# Tuning a minibinder against ribosomal protein eS24

The target is eS24, a protein of the small ribosomal subunit, from Nanoarchaeota. The starting design is an 88-residue minibinder.

Target sequence: MEINIINREKNELFNREELVVKIDHKNEATPKRDDIKSKVAAMVGKDDKLVVVRKIITEYGKQSSKAYINVYDDQNLLLKLEPKHILKRNKIIQ

Starting design: QEWVELEDENGREVTVLIQRRSEDSVEALIIIRNPKTDEVDYAIKARFERDGEPVIFEAYAPSNDRERARREFRSLSPNIRAAILAAQ

Folding the sequences together gives this model.
């Protein structure tokens, strides 16, 4: 799969970057959250435990997806700001 | 990693993350969560002095309704001050 950052904004209040990425997976299986998480962490030079995939929207007929991702400077704010169900889905807790 | 927790008058969870504590003031990030979704409803970065109104540095709201966030924070701030003092 091919990942491109299409929007990247800094939220200074929460010490995080808010990303929108486009994922091209033509002729491939639907991308897994863990694979997106790991690739984006590598792209931005962060530990994957600092990367939170909020949602993934698959675009019909294009075999492409958008993902909404928060990238934190440290885990302290991440653990206080993200909903528990998102933390569990990203395998950060439990 | 110092924080205190309280509820507002509507039962929303209020988290006060103390970011800097000095002899005369406390700087904190105040986070209010929707209890149904666990999402942030609004957040305020402010400094509480020994006396007087807190100084608001920044307000966040997902709907861009930052003025509502400031109004609600000002109403809640005496309760937040009391919770900070009790945690000392």
């Amino acid at each position: 799969m091919e990942i491109n950052i299409i929007n990247r904004e800094k939220n200074e209040l929460f010490n995080r970057e808010e990303l929108v990425v486009k994922i091209d997976h033509k002729n491939e299986a639907t991308p897994k959250r863990d694979d997106i998480k790991s690739k984006v962490a590598a792209m931005v030079g962060k530990d994957d435990k600092l990367v939170v995939v909020r949602k993934i929207i698959t675009e019909y007929g294009k075999q492409s997806s958008k993902a909404y991702i928060n990238v934190y400077d440290d885990q302290n704010l991440l653990l206080k700001l993200e909903p528990k169900h998102i933390l569990k889905r990203n395998k950060i807790i439990q | 990693q110092e924080w205190v927790e309280l509820e507002d008058e509507n039962g929303r969870e209020v988290t006060v993350l103390i970011q800097r504590r000095s002899e005369d003031s406390v700087e904190a990030l105040i986070i209010i969560r929707n209890p149904k979704t666990d999402e942030v409803d609004y957040a305020i970065k402010a400094r509480f002095e020994r006396d007087g109104e807190p100084v608001i540095f920044e307000a966040y709201a997902p709907s861009n309704d930052r003025e509502r966030a400031r109004r609600e924070f000002r109403s809640l701030s005496p309760n937040i001050r009391a919770a900070i003092l009790a945690a000392q």

The binder lays a five-stranded sheet against two parts of the target. Strands 1 to 3 meet the target's helical Lys80 and Leu81, while strands 3 to 5 cover a loop carrying its Leu13 and Phe14. A binder loop reaches over to the target's Pro83, Lys84 and Arg54.

All structures and binding changes here are computed, and none has been measured in the lab. Every swap is made in the binder, starting from the best design so far, called the parent.

## Trial 1: Arg33Leu

Arg33, on binder strand 3, hydrogen bonds to the backbone of the target's Lys80 and Leu81 and packs against Leu81. With leucine there, predicted binding is about the same, and the parent stays.

Leu33 only grazes Lys80. Elsewhere, the binder's Gln1 and Trp3 gain hydrogen bonds to the target's Asn76, while its Lys45 and Glu58 lose contact with Leu13. The gains may offset the losses.

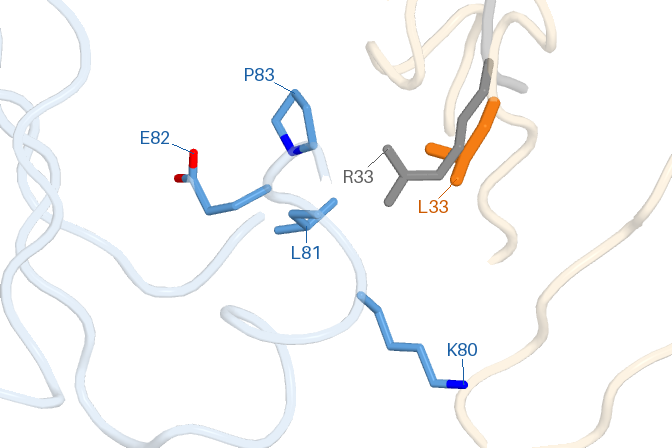
Arg33Leu near the target's Lys80 to Pro83, with the old side chain gray, the new one orange and target residues blue. The close-ups each come from a single predicted structure, whose polar contacts are dashed; some don't hold up in repeat predictions, and the text doesn't count them.

## Trial 2: Leu17Val + Asp38Glu + Tyr60Ile

Leu17, on strand 2, rests against the target's Lys80. Asp38, in a loop, touches the target's Pro83 and hydrogen bonds to the Lys84 backbone, and Tyr60, on strand 5, covers its Leu13 and Phe14.

Predicted binding is weaker, so the swaps are dropped. The variant has no reliable pose to inspect. Losing the aromatic ring over Leu13 and Phe14 is a plausible cost, but the three effects cannot be separated.

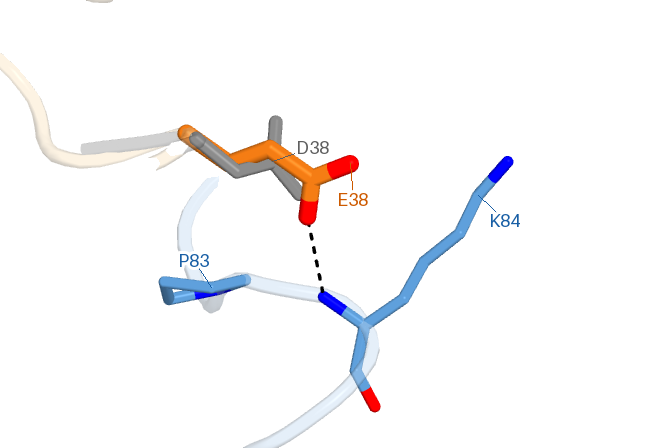
Asp38Glu beside the target's Pro83 and Lys84.

## Trial 3: Arg33Glu

The arginine that bonds to the target's Lys80 and Leu81 backbone now becomes an acid. This makes predicted binding far weaker, with no convincing placement, and Arg33 stays.

Backbone carbonyls at the end of a helix welcome hydrogen-bond donors and disfavor negative charge. Since neutral leucine is tolerated, the added charge probably matters more than the lost bonds.

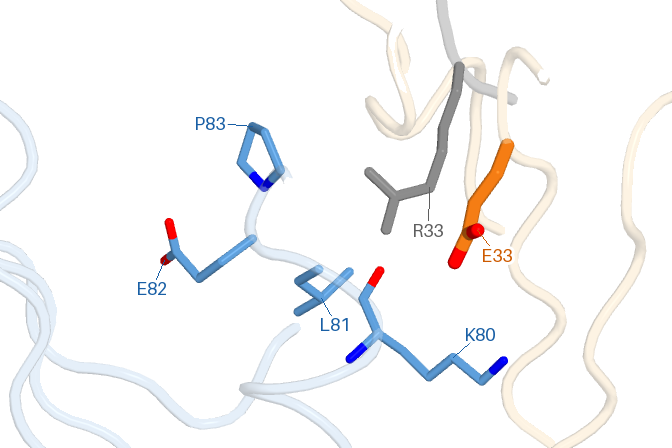
Arg33Glu next to the target's Lys80, Leu81, Glu82 and Pro83.

## Trial 4: Arg33Lys + Asp38Asn + Ala43Asp

The binder's Arg33 and Asp38 both hydrogen bond to target backbone, and Ala43, on strand 4, sits against the target's Phe14. The combination is predicted to bind far more weakly and is discarded.

No dependable pose emerges. Asp43 would press a charge against a hydrophobic ring, and Asn38 removes a charge that may suit the Lys84 backbone. Either could hurt, though no swap is tested alone.

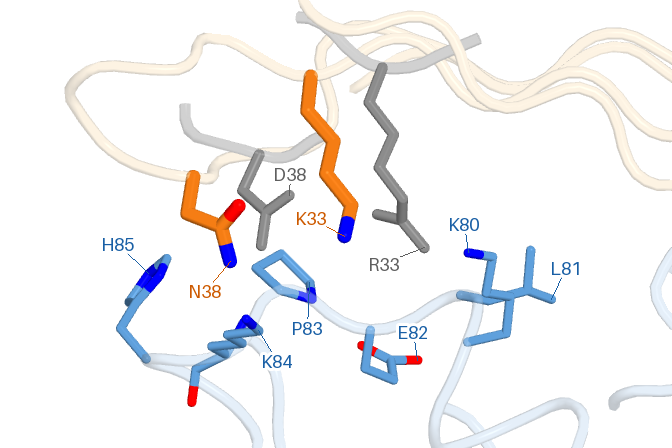
Arg33Lys and Asp38Asn along the target's Lys80 to His85.

## Trial 5: Glu39Val + Val40Leu

In the binder's loop, Glu39 forms a salt bridge with the target's Arg54 and leans on Pro83, while Val40 just brushes Leu81. Predicted binding weakens, and the parent stands.

The pose is uncertain. Valine cannot make the salt bridge, which is a likely cost, although the bulkier Leu40 could also crowd the site.

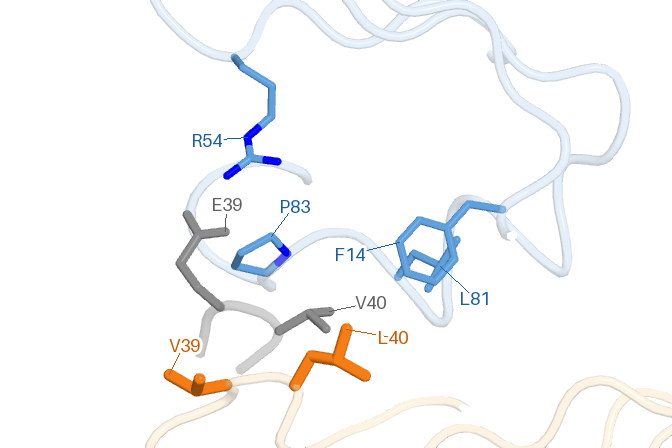
Glu39Val and Val40Leu among the target's Phe14, Arg54, Leu81 and Pro83.

## Trial 6: Tyr60Trp

Tyr60 lies across the target's Leu13 and Phe14. Tryptophan gives stronger predicted binding, and this design becomes the parent.

Trp60 touches the same two residues, so its larger ring probably covers the hydrophobic patch more fully. That would also fit the setback in trial 2, which included the smaller isoleucine here.

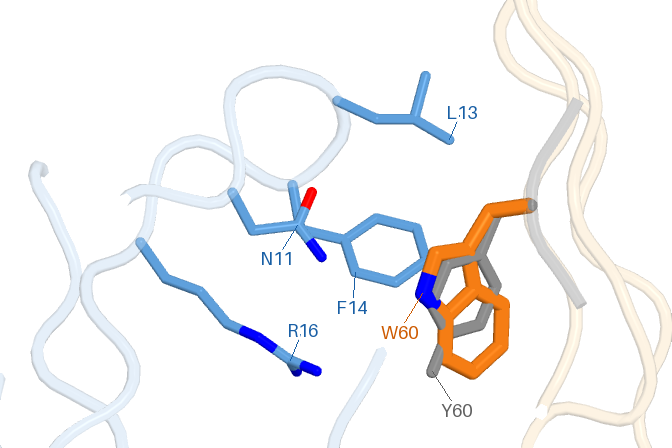
Tyr60Trp with the target's Asn11, Leu13, Phe14 and Arg16.

## Trial 7: Lys45Ser

Lys45, on strand 4, packs against the target's Leu13. Shortening it to serine leaves predicted binding essentially unchanged, so the lysine is retained.

Ser45 hardly reaches Leu13, but the binder's Glu5 gains a salt bridge to the target's Lys80, and its Val40 settles against Leu81. The lysine's contact seems minor or readily compensated.

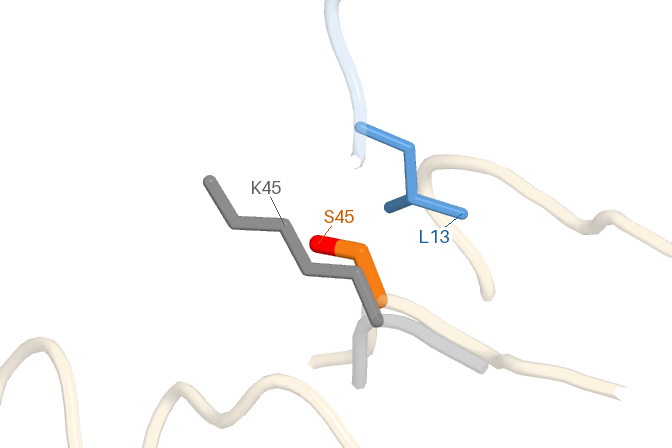
Lys45Ser beside the target's Leu13.

## Trial 8: Trp3Phe + Pro62Ala + Leu85Arg

Trp3, on strand 1, lies against the target's Lys80. The binder's Pro62, in a loop, and Leu85, in its helix, have no lasting contact with the target. Predicted binding comes out stronger, and all three swaps enter the parent.

Phe3 still meets Lys80, whose long aliphatic stem suits a ring, and Ala62 and Arg85 make no stable contact. The contacts do not explain the gain, and no single swap can claim it.

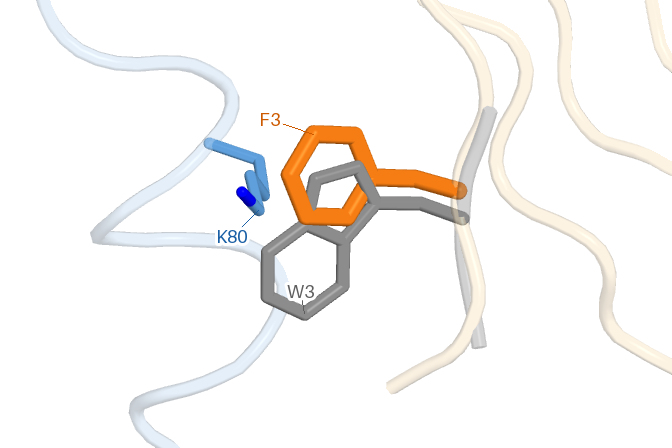
Trp3Phe beside the target's Lys80.

## Trial 9: Asp38Glu + Ala43Gly

Asp38 holds the target's Pro83 and Lys84 backbone, and Ala43 touches its Phe14. Predicted binding holds about level, and neither swap is kept.

Glu38 reproduces both aspartate contacts, suggesting that either acid fits. Gly43 only skims Leu13 and Phe14, but the binder's Leu29 now reaches Phe14 and its Val40 packs against Leu81, perhaps making up for the missing methyl group.

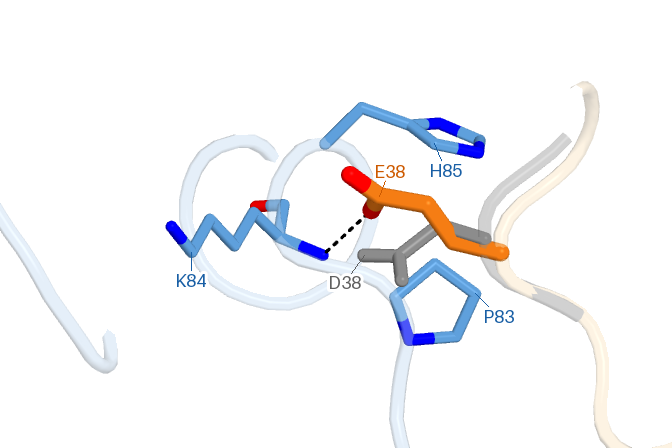
Asp38Glu near the target's Pro83, Lys84 and His85.

## Trial 10: Ile30Val + Glu58Lys + Ser77Ala

Glu58, on strand 5, lies against the target's Leu13. The binder's Ile30, on strand 3, and Ser77, in its helix, make no consistent target contact. The result is much weaker predicted binding, and the parent is unchanged.

There is no trustworthy pose. Reversing the charge at position 58 might disturb the sheet near the binder's own Lys45, but the other swaps could also affect the fold.

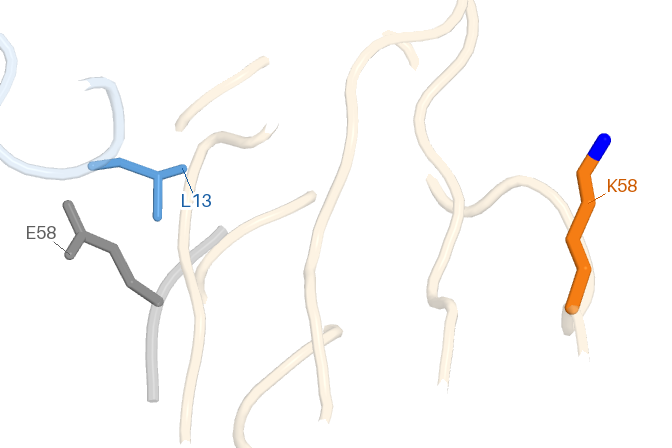
Glu58Lys near the target's Leu13, with the variant laid onto the parent's pose.

## Trial 11: Asp51Ser

Asp51 sits in a binder loop without a steady target partner. Serine makes no appreciable difference to predicted binding and is not adopted. It finds no partner either, as expected for a position outside the interface.

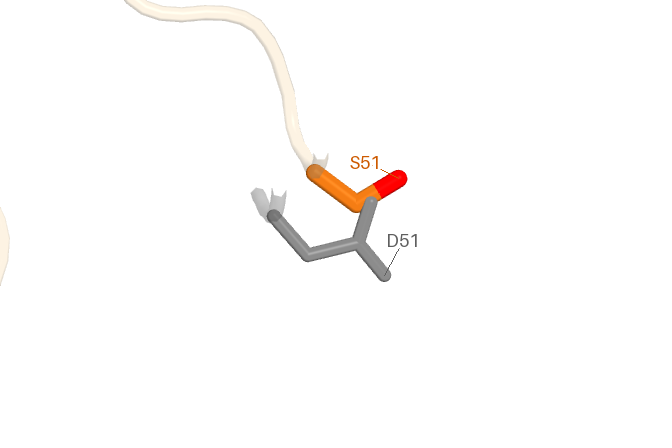
Asp51Ser, with no target residue close enough to be drawn.

## Trial 12: Ile31Val + Asp38Glu + Val40Ala

Ile31, on strand 3, packs against the target's Leu81, which Val40 lightly touches. Asp38 contacts the target's Pro83 and Lys84. Predicted binding becomes far weaker, and the set is dropped.

The binder has no clear placement. Glu38 was tolerated in trial 9, so suspicion falls on the other two swaps, which together strip hydrophobic bulk from around Leu81.

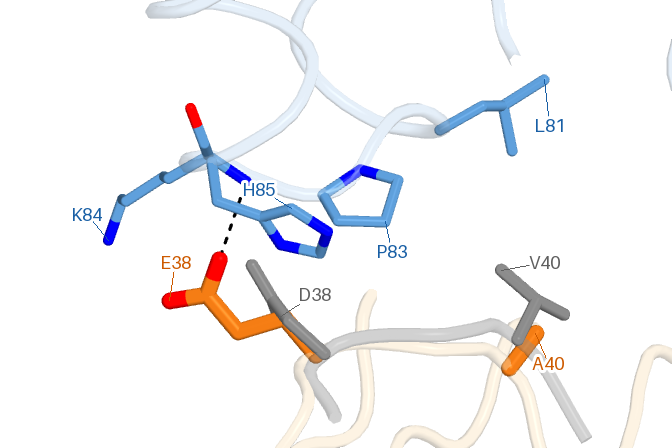
Asp38Glu and Val40Ala with the target's Leu81, Pro83, Lys84 and His85.

## Trial 13: Gln19Glu + Glu58Asn

Gln19, on strand 2, has no regular target contact, whereas Glu58 touches the target's Leu13. This pair leaves predicted binding much weaker, and the parent remains.

Again the pose is unresolved. Both variants that replace Glu58 fare badly, yet trial 1 loses its Leu13 contact with no net penalty. The glutamate may therefore help organize the binder's sheet, although neither variant isolates it.

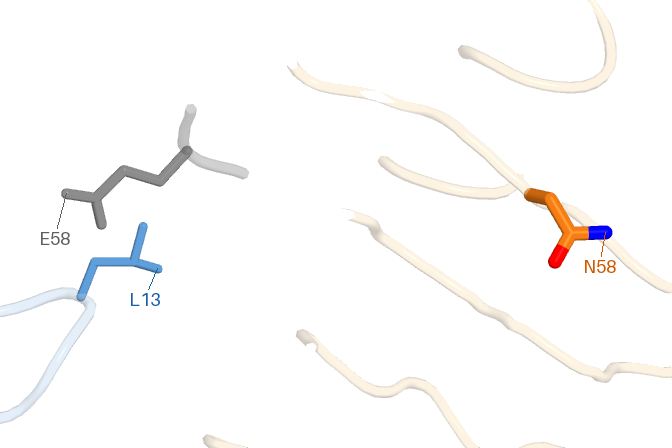
Glu58Asn beside the target's Leu13, with the variant laid onto the parent's pose.

## Trial 14: Leu17Asp + Asp38Tyr

Leu17 contacts the target's Lys80, and Asp38 its Pro83 and Lys84 backbone. Far weaker predicted binding follows, and both swaps are discarded.

With no credible pose, the cause is open. Tyr38 puts a bulky ring where a carboxylate fitted. Asp17 might seem a partner for Lys80, but aspartate is a poor strand former and would bring charge near the hydrophobic contacts.

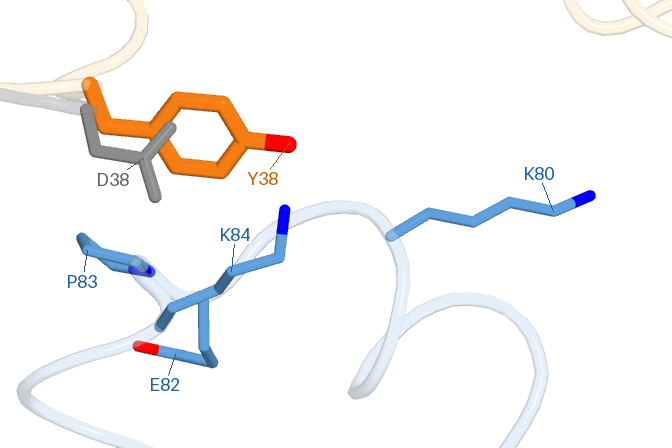
Asp38Tyr among the target's Lys80, Glu82, Pro83 and Lys84.

## Trial 15: Phe3Tyr

Phe3 rests on the target's Lys80. Adding a hydroxyl leaves predicted binding much as it was, and phenylalanine stays. Tyr3 makes only glancing contact with Lys80, which suggests that close packing here is not critical.

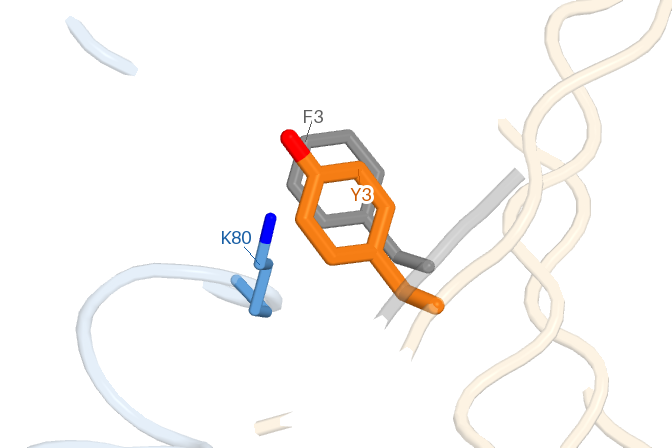
Phe3Tyr next to the target's Lys80.

## Trial 16: Leu17Ala + Arg33Lys

Leu17 packs against the target's Lys80, and Arg33 hydrogen bonds to the backbone of Lys80 and Leu81. Together the swaps make predicted binding stronger, and both are kept.

Ala17 leaves Lys80 and just grazes the target's Leu77. Lys33 bonds to the Lys80 and Glu82 backbone and packs against Leu81. The binder's Glu5 gains a salt bridge with Lys80, and its Gln1 and Phe3 reach the target's Asn76.

The smaller alanine may let the sheet sit closer while lysine keeps a positive donor at the helix end, but their shares are unknown. Lys33 also appeared in trial 4, so its companions there were probably the trouble.

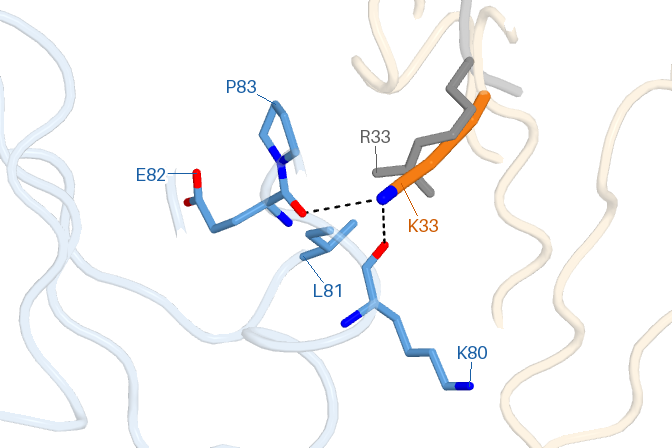
Arg33Lys with the target's Lys80, Leu81, Glu82 and Pro83.

## The final design

The best design comes from trial 16 and carries Trp3Phe + Leu17Ala + Arg33Lys + Tyr60Trp + Pro62Ala + Leu85Arg. Its predicted binding is far stronger than the start's, and its interface is modelled with confidence.

Final sequence: QEFVELEDENGREVTVAIQRRSEDSVEALIIIKNPKTDEVDYAIKARFERDGEPVIFEAWAASNDRERARREFRSLSPNIRAAIRAAQ

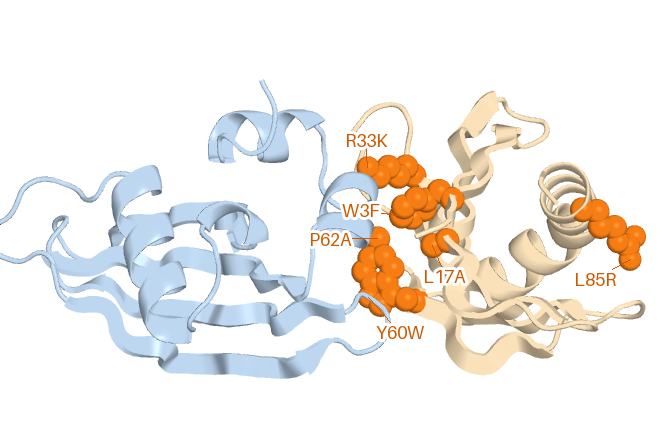
The whole final complex, with the target pale blue, the binder pale orange and side chains that differ from the start as orange spheres.

## What this target wants

The predictions favor hydrophobic cover for the target's Leu13 and Phe14. A large aromatic at binder position 60 is the best-supported choice, since Tyr60Trp helps on its own. Leu29 and a small, uncharged residue at 43 complete the patch.

Along the target's helix, they favor Ile31 and Val40 against Leu81, an aromatic at 3 and Glu5 beside Lys80, and a positive donor at 33 facing the backbone. The best design pairs Lys33 with a small Ala17. In the binder's loop, an acid at 38 suits the Lys84 backbone, and Glu39 pairs with the target's Arg54.

The clearest thing to avoid is an acid at 33. On the less certain evidence of combined swaps, the predictions also discourage aspartate at 17 or 43, shrinking 31 and 40 together, and giving up the acids at 38, 39 or 58.